Side-chain changes in a minibinder designed against CtsR

The starting design was an 89-residue helical minibinder, modelled with its first two helices and part of its fourth against a largely helical surface of the transcriptional regulator CtsR. All structures and effects described here came from computation, and none was measured by experiment.

Target sequence: MRFKNTSDHIEAYIKAILDQSGIVELQRSQLADTFQVVPSQINYVIKTRFTESRGYLVESKRGGGGYIRIGRIEFSSHHEMLRELLYSIGERVSQEIYEDILQLLVEQELMTKQEMNLLESVALDRVLGEEAPVVRANMLRQIIQEVDRKGK

Starting design: RRRRRRRRYFREFWRVLRELFREIRRLGDRAILRFFRELFRGFFAGESIDDFLRLYRRYEPRVRRSPYFDFFRDIFQVFIYYYLRYYRR

The predicted pose of the binder on its target:
């Protein structure tokens, strides 16, 4: 793995900058010169190692400088707990459990009590109808994702 | 008032579930993991103790040969104990 070892070094270099600054702005040519590789290998590393699924946002600026901007996606301090909750929720959520989960979010300071009261009021069985457990599950997943994001 | 008591019970029960799920994931047994994912999804859907027992009976023959059968049974018993304590239906 000569190609893999160099790619690992490029990845580690970018991560070191991200750990210090939170954001990286680099020209592909500058990275290629630093690691003595062709620019296509830089593109390969960015596309495979710095993905949204791995917690990164990548922005490419066309024209001008031809640079890449990489940042970490900012999640709440409770990201692991929220992810576990999302994995646990299936296709249906009862009204009772929906309300209990919103209360948990308030207790964790991810939601205000007024926000909880409003979100409970629109998710009652009598409001959502026969498909309420399914609609509540979809609503709850969206709510959890929204409270997990900072800076929106 | 029932909402306040239930909200406190959910917080404690969820902590138990998180710990159980971490243990189950560490085990690496796919059938046991699938069982507990279905069990937890059933809980969030508002299913009853009878539904949980039915699910257990369906999976038990499948996991009986597993070296982790005692762990599977013990974790299910822990789930049922805390469910009855906090969410008796």
């Amino acid at each position: 793995m000569r190609f893999k070892n160099t790619s690992d070094h490029i990845e580690a270099y970018i991560k070191a900058i991200l750990d210090q600054s939170g954001i990286v702005e680099l020209q592909r040519s500058q990275l290629a010169d630093t690691f003595q590789v062709v620019p296509s290998q830089i593109n390969y590393v960015i596309k495979t190692r710095f993905t949204e699924s791995r917690g990164y946002l990548v922005e490419s600026k066309r024209g001008g400088g031809g640079y890449i901007r990489i940042g970490r996606i900012e999640f709440s301090s409770h990201h692991e707990m929220l992810r576990e909750l999302l994995y646990s929720i299936g296709e249906r959520v009862s009204q009772e459990i929906y309300e209990d989960i919103l209360q948990l979010l308030v207790e964790q300071e991810l939601m205000t009590k007024q926000e909880m009261n409003l979100l409970e009021s629109v998710a009652l069985d009598r409001v959502l109808g026969e498909e309420a457990p399914v609609v509540r599950a979809n609503m709850l997943r969206q709510i959890i994702q929204e409270v997990d994001r900072k800076g929106k | 008032r029932r909402r306040r008591r239930r909200r406190r019970y959910f917080r404690e029960f969820w902590r138990v579930l998180r710990e159980l799920f971490r243990e189950i994931r560490r085990l690496g047994d796919r059938a046991i993991l699938r069982f507990f994912r279905e069990l937890f999804r059933g809980f969030f859907a508002g299913e009853s103790i009878d539904d949980f027992l039915r699910l257990y009976r369906r999976y038990e023959p499948r996991v009986r040969r597993s070296p982790y059968f005692d762990f599977f049974r013990d974790i299910f018993q822990v789930f049922i104990y805390y469910y009855l304590r906090y969410y008796r239906r």

Binder Phe10, Trp14, Phe43 and Phe44 covered a hydrophobic patch formed by target Leu85, Ile97, Ile101 and Leu104. Around it, arginines of the first helix formed salt bridges with target Glu84, Glu96, Glu99, Glu107 and Glu120, while the second helix reached the target loop around Gly90 and Arg92. Each variant was made from, and compared with, the best design to that point, termed the current lead.

1. The change p.Phe40Tyr added a hydroxyl to a ring in the second helix that only grazed target Ser88. The variant was a better predicted binder and became the current lead. Tyr40 made the same marginal contact, so the gain had no clear local explanation. Elsewhere, binder Arg8 engaged target Glu96 and Asp100, while neighbouring arginines lost contacts.

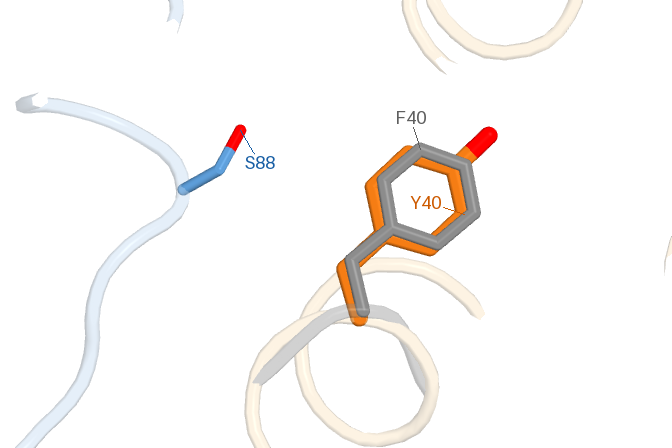
The p.Phe40Tyr change beside target Ser88, with the old side chain in gray, the new one in orange and target residues in blue. These views use one predicted model apiece and draw its polar contacts as dashes; only those that persist from model to model count as bonds in the text.

2. In the first helix, p.Phe10His replaced a ring that lay against target Asp100, Ile101 and Leu104. This produced a far poorer predicted binder, for which no reliable binding arrangement emerged. Histidine is smaller and more polar than phenylalanine, and was probably ill suited to burial against two aliphatic side chains.

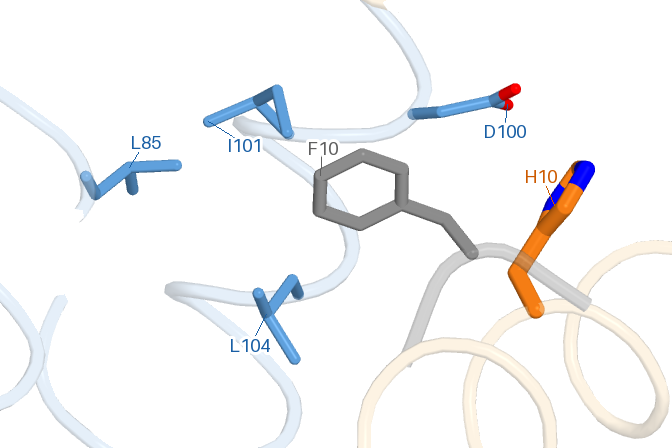
The p.Phe10His change with target Leu85, Asp100, Ile101 and Leu104.

3. Binder Arg25, further along that helix and only just within reach of target Glu84, underwent the change p.Arg25Phe. The variant was a much poorer predicted binder and could not be placed on the target with confidence. Losing a positive charge near an acidic surface may have mattered, although so slight a contact hardly explained so large an effect.

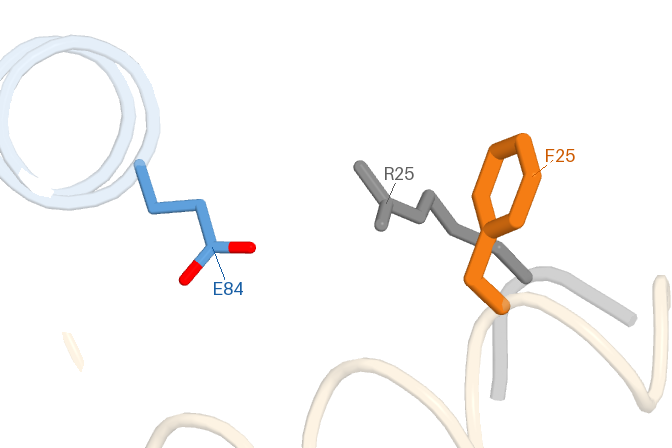
The p.Arg25Phe change near target Glu84.

4. Two first-helix changes, p.Arg8Lys and p.Arg18Tyr, were made together. Arg8 had touched target Glu96 and formed a salt bridge with Asp100, while Arg18 had rested on Met81 and paired with Glu84. The result was a far poorer predicted binder with an uncertain position on the target. Lysine retains the charge and tyrosine does not, which made the Glu84 salt bridge a plausible casualty, but the two effects could not be separated.

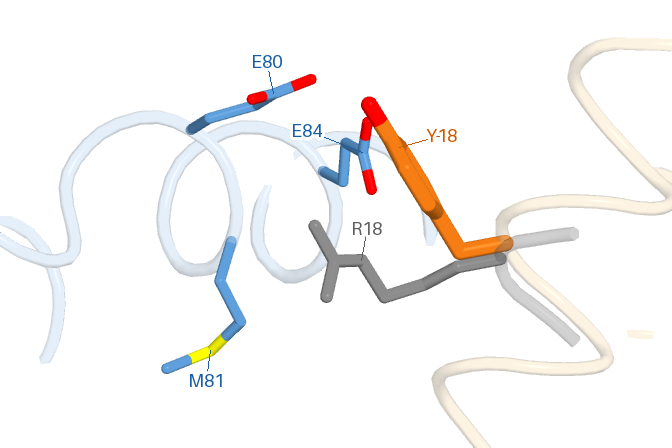
The p.Arg18Tyr change with target Glu80, Met81 and Glu84, the variant being superimposed on the earlier design's pose.

5. The change p.Arg37Tyr exchanged a flexible, charged side chain in the second helix, lightly touching target Tyr87, for an aromatic one. A markedly poorer predicted binder resulted, and no dependable complex was obtained. The faint original contact offered little explanation.

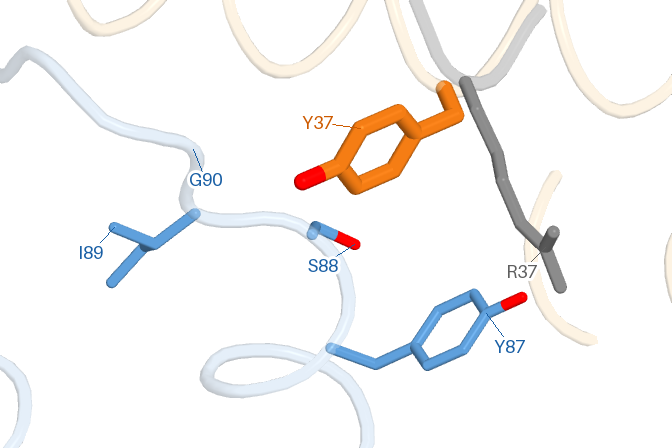
The p.Arg37Tyr change near target Tyr87, Ser88, Ile89 and Gly90, overlaid on the earlier design's pose.

6. With p.Tyr40Leu, the binder ring that skimmed target Ser88 gave way to a branched aliphatic side chain. This variant was a far better predicted binder and took over as the current lead. Leu40 packed against both target Tyr87 and Ser88, suggesting that its compact shape fitted where neither aromatic ring had settled. Binder Arg6 also gained salt bridges to target Glu99 and Asp100, as Arg8 withdrew from that area.

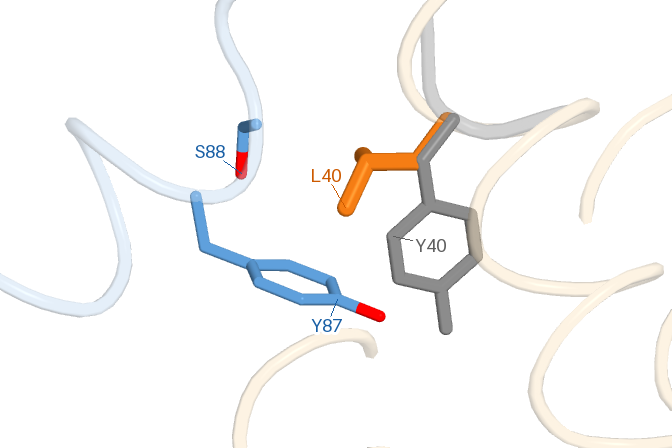
The p.Tyr40Leu change with target Tyr87 and Ser88.

7. In the fourth helix, p.Tyr86Trp altered a residue that packed against target Glu96, Ile97 and Asp100 and hydrogen-bonded to Asp100 and to the backbone of Glu96 and Ile97. The variant proved a far poorer predicted binder. Trp86 kept only the Ile97 packing, and neighbouring binder Tyr87 lost its hydrogen bond to target Ser94. The larger indole apparently could not reproduce the polar contacts of the tyrosine hydroxyl.

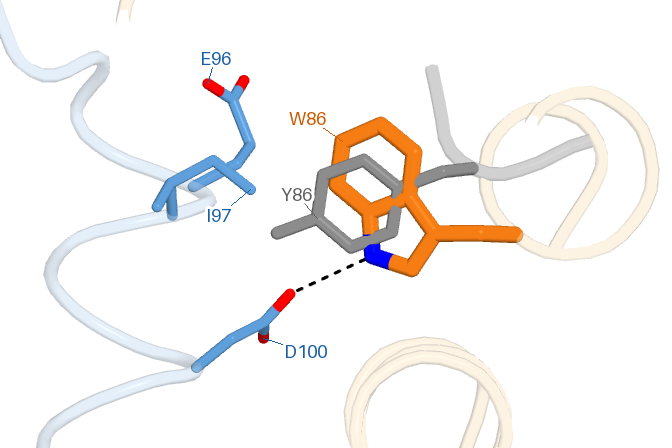
The p.Tyr86Trp change with target Glu96, Ile97 and Asp100.

8. The change p.Phe21Trp enlarged a first-helix ring lying against target Glu84 and Tyr87. As a predicted binder the variant was comparable to the current lead, which was retained. Trp21 touched the same residues, while binder Trp14 lost contact with target Met81. The site seemed to accommodate extra bulk without rewarding it.

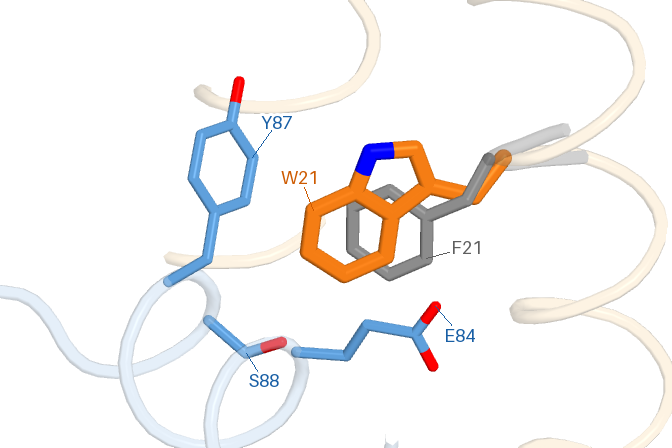
The p.Phe21Trp change with target Glu84, Tyr87 and Ser88.

9. Binder Arg6, which lay along target Glu96 and formed salt bridges with Glu99 and Asp100, was the site of p.Arg6Trp. This gave a much poorer predicted binder that lacked a well-defined binding mode. A bulky, neutral ring was probably no substitute for a positive charge amid this acidic cluster.

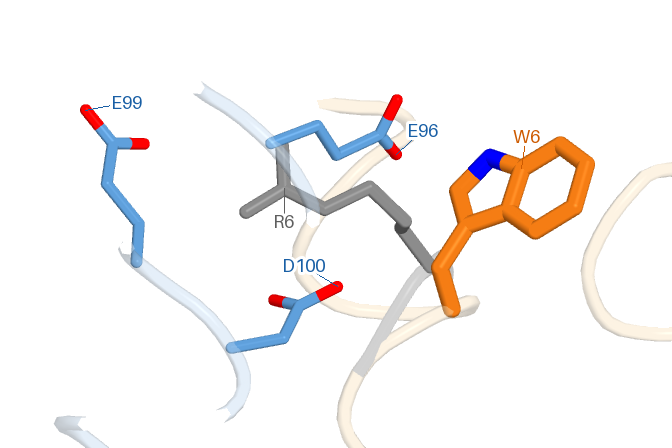
The p.Arg6Trp change with target Glu96, Glu99 and Asp100.

10. The changes p.Arg41Leu and p.Tyr86His were combined. Arg41, in the second helix, had touched target Gly90 and hydrogen-bonded to the backbone of target Tyr87, while Tyr86 had bonded to Glu96, Ile97 and Asp100. The pair yielded a far poorer predicted binder. Leu41, which has no side-chain donor, merely brushed target Ser88, Ile89 and Gly90, and the shorter His86 made no consistent contact. Several arginine contacts also shifted. Lost hydrogen bonds at either site could have been responsible.

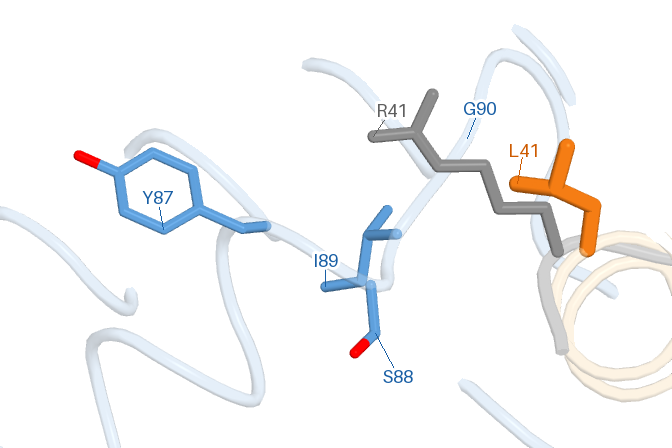
The p.Arg41Leu change with target Tyr87, Ser88, Ile89 and Gly90.

11. At the end of the second helix, p.Ala45Tyr put a large ring in place of a methyl group that rested on target Arg92. The variant was a substantially poorer predicted binder, and its placement was unresolved. The binder probably approached the target loop too closely here to leave room for tyrosine.

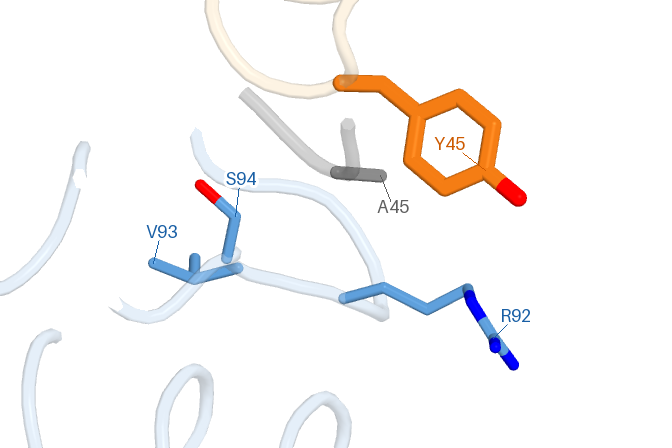
The p.Ala45Tyr change with target Arg92, Val93 and Ser94.

12. The change p.Tyr86Met substituted a flexible, nonpolar chain for the binder ring bonded to target Glu96, Ile97 and Asp100. It made for a far poorer predicted binder, with no convincing docked structure. Considered alongside tryptophan and histidine, methionine suggested that this site depended on a hydroxyl held at the reach of a tyrosine ring.

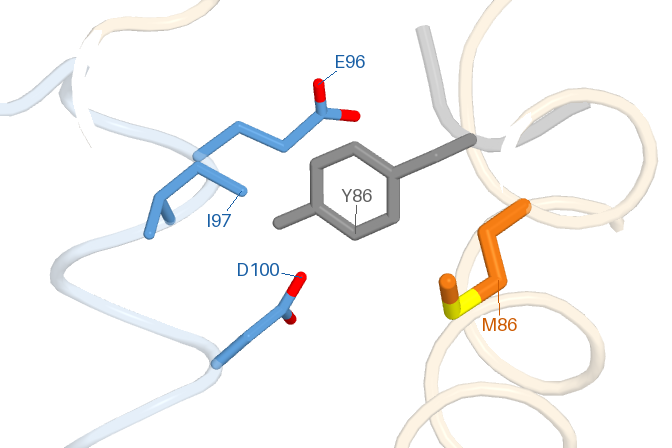
The p.Tyr86Met change with target Glu96, Ile97 and Asp100.

13. One variant carried both p.Phe10Tyr and p.Arg25Ser. In the current lead, Phe10 was nestled among target Ile97, Asp100, Ile101 and Leu104, and Arg25 had fleeting contact with Glu80 and Glu84. It was a much poorer predicted binder and adopted no trustworthy orientation. Burying a hydroxyl and removing a charge were both plausible causes. Each position had already responded badly to a different single change, so neither could be singled out.

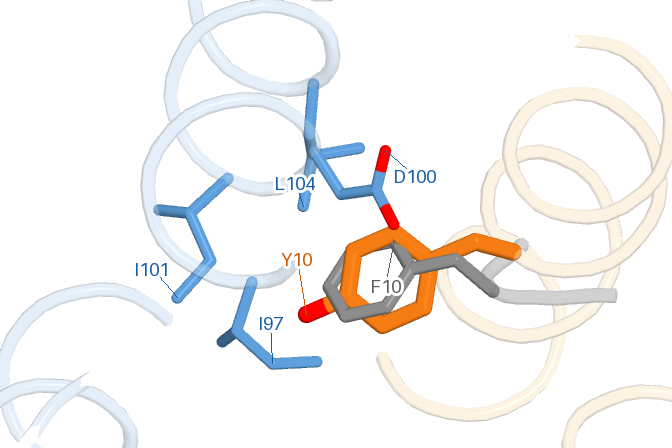
The p.Phe10Tyr change with target Ile97, Asp100, Ile101 and Leu104.

14. The change p.Arg7Phe removed a first-helix arginine that formed salt bridges with target Asp100 and Glu120 and both touched and hydrogen-bonded to Gln103. A better predicted binder emerged and became the current lead. Phe7 packed against target Asp100, Gln103, Leu104 and Glu107, and binder Arg3 came to rest on Glu99. Extending the hydrophobic contact over Leu104, one helical turn from binder Phe10, probably outweighed the lost polar interactions.

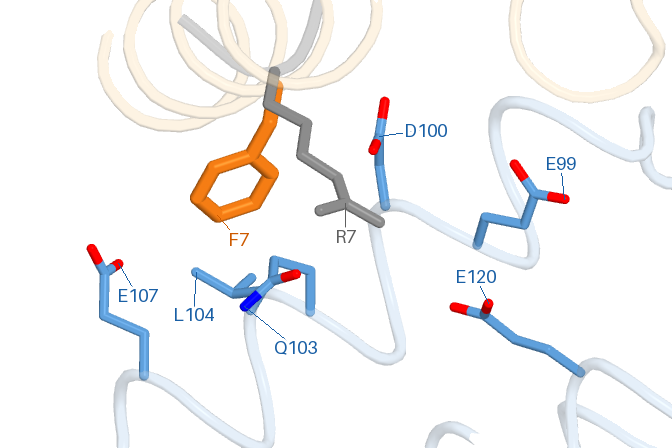
The p.Arg7Phe change with target Glu99, Asp100, Gln103, Leu104, Glu107 and Glu120.

15. Next, p.Glu19Trp was paired with p.Arg41His. Glu19, in the first helix, had no persistent target contact, whereas Arg41 touched Gly90 and bonded to the backbone of target Tyr87. The variant was a better predicted binder, and both changes entered the current lead. Trp19 likewise stayed clear of the target. His41 preserved the hydrogen bond, unlike leucine earlier, and packed against Ser88, Ile89 and Gly90. That closer fit was a plausible source of the gain, but an indirect contribution from Trp19 could not be excluded.

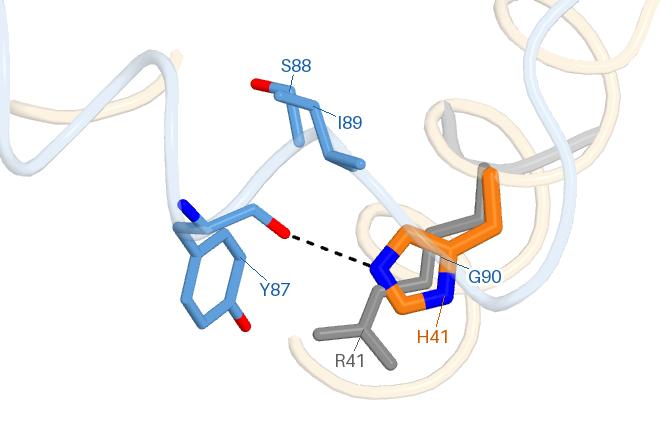
The p.Arg41His change with target Tyr87, Ser88, Ile89 and Gly90.

16. With p.Phe21Leu, the binder side chain against target Glu84 and Tyr87 became smaller and aliphatic. The variant was neither a clearly better nor a clearly poorer predicted binder, and Phe21 was kept. Leu21 maintained both contacts. Elsewhere, binder Arg22 paired with target Glu80 and Glu84, and Tyr86 lost a hydrogen bond to the Ile97 backbone. As with tryptophan, a sizeable hydrophobic group appeared sufficient here.

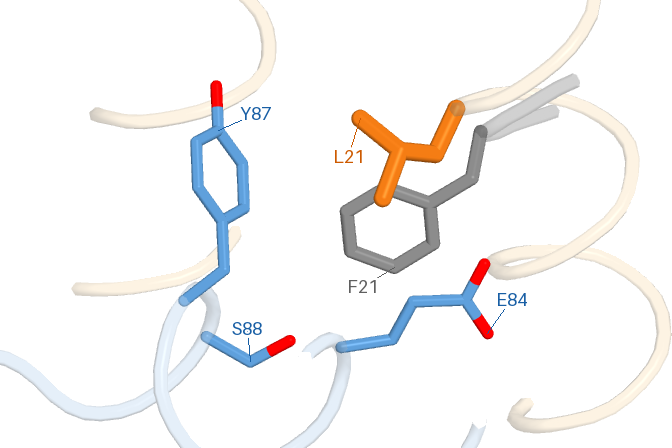
The p.Phe21Leu change with target Glu84, Tyr87 and Ser88.

17. Near the binder's amino terminus, p.Arg3Gly deleted a side chain that touched target Glu99 and formed a salt bridge with Glu120. This left an essentially equivalent predicted binder, and the change was not adopted. Gly3 made no lasting contact, implying that this peripheral, probably solvent-exposed salt bridge had contributed little.

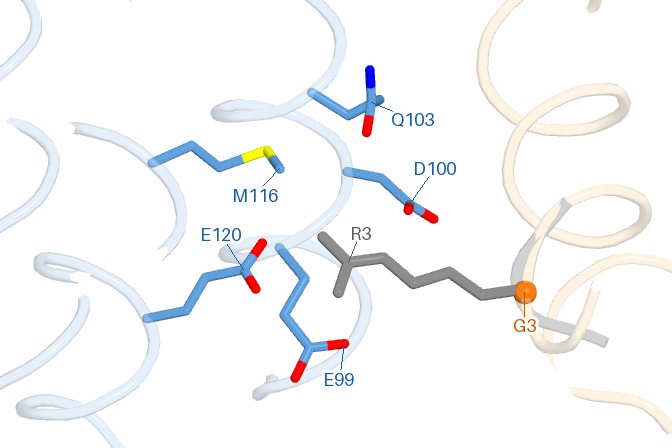
The p.Arg3Gly change with target Glu99, Asp100, Gln103, Met116 and Glu120.

18. The change p.Phe44Leu shortened a second-helix residue that packed against target Ser88, Ile97 and Ile101 and shared a backbone-to-backbone hydrogen bond with Ser94. The variant was a poorer predicted binder and was set aside. Leu44 retained these interactions except that with Ile101, while binder Phe21 and Arg37 lost their packing on the target. Leucine probably reached less deeply into the hydrophobic patch.

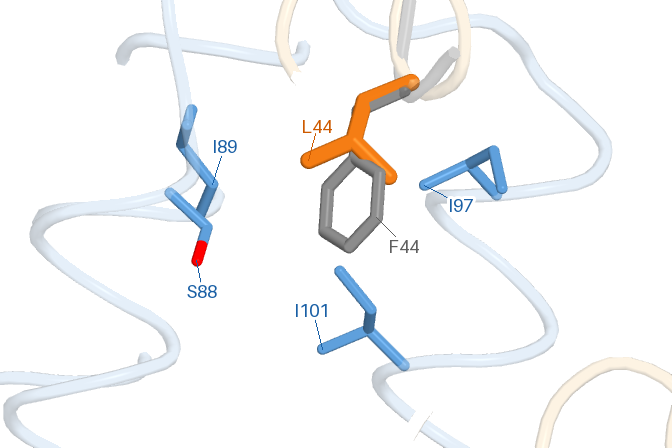
The p.Phe44Leu change with target Ser88, Ile89, Ile97 and Ile101.

The best design overall was variant 15, which differed from the start by p.Arg7Phe, p.Glu19Trp, p.Phe40Leu and p.Arg41His. It was a far better predicted binder than the starting design, and its interface was modelled with confidence.

Final design: RRRRRRFRYFREFWRVLRWLFREIRRLGDRAILRFFRELLHGFFAGESIDDFLRLYRRYEPRVRRSPYFDFFRDIFQVFIYYYLRYYRR

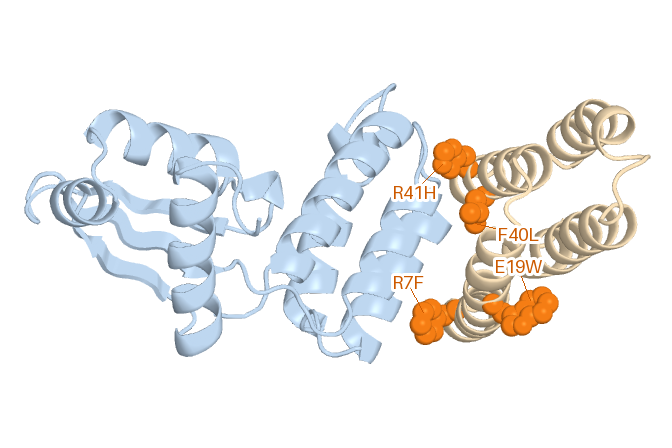
The final complex, with the target in pale blue, the binder in pale orange and the side chains that differ from the start as orange spheres.

The predictions favored a hydrophobic centre, with phenylalanines at binder positions 7, 10 and 44 covering target Ile97, Ile101 and Leu104, beside Trp14, which was never varied. Along target residues 87 to 90 they favored leucine over an aromatic ring at position 40 and, less certainly, a compact hydrogen-bond donor such as histidine at 41. They also favored a small residue at 45 against target Arg92, tyrosine at 86 for hydrogen bonding around Glu96 to Asp100, and arginine at 6 facing the acidic cluster. Position 21 accepted hydrophobic side chains of several sizes, and Arg3 was dispensable.

The changes to avoid, on these predictions, were a polar ring at position 10, a shorter side chain at 44, bulk at 45 and the tested replacements of Tyr86. Aromatic substitution of Arg6, Arg25 or Arg37 was also disfavored, as possibly was that of Arg18. Exchanging an arginine for a ring helped on its own only at position 7, where the ring could extend the existing hydrophobic contact.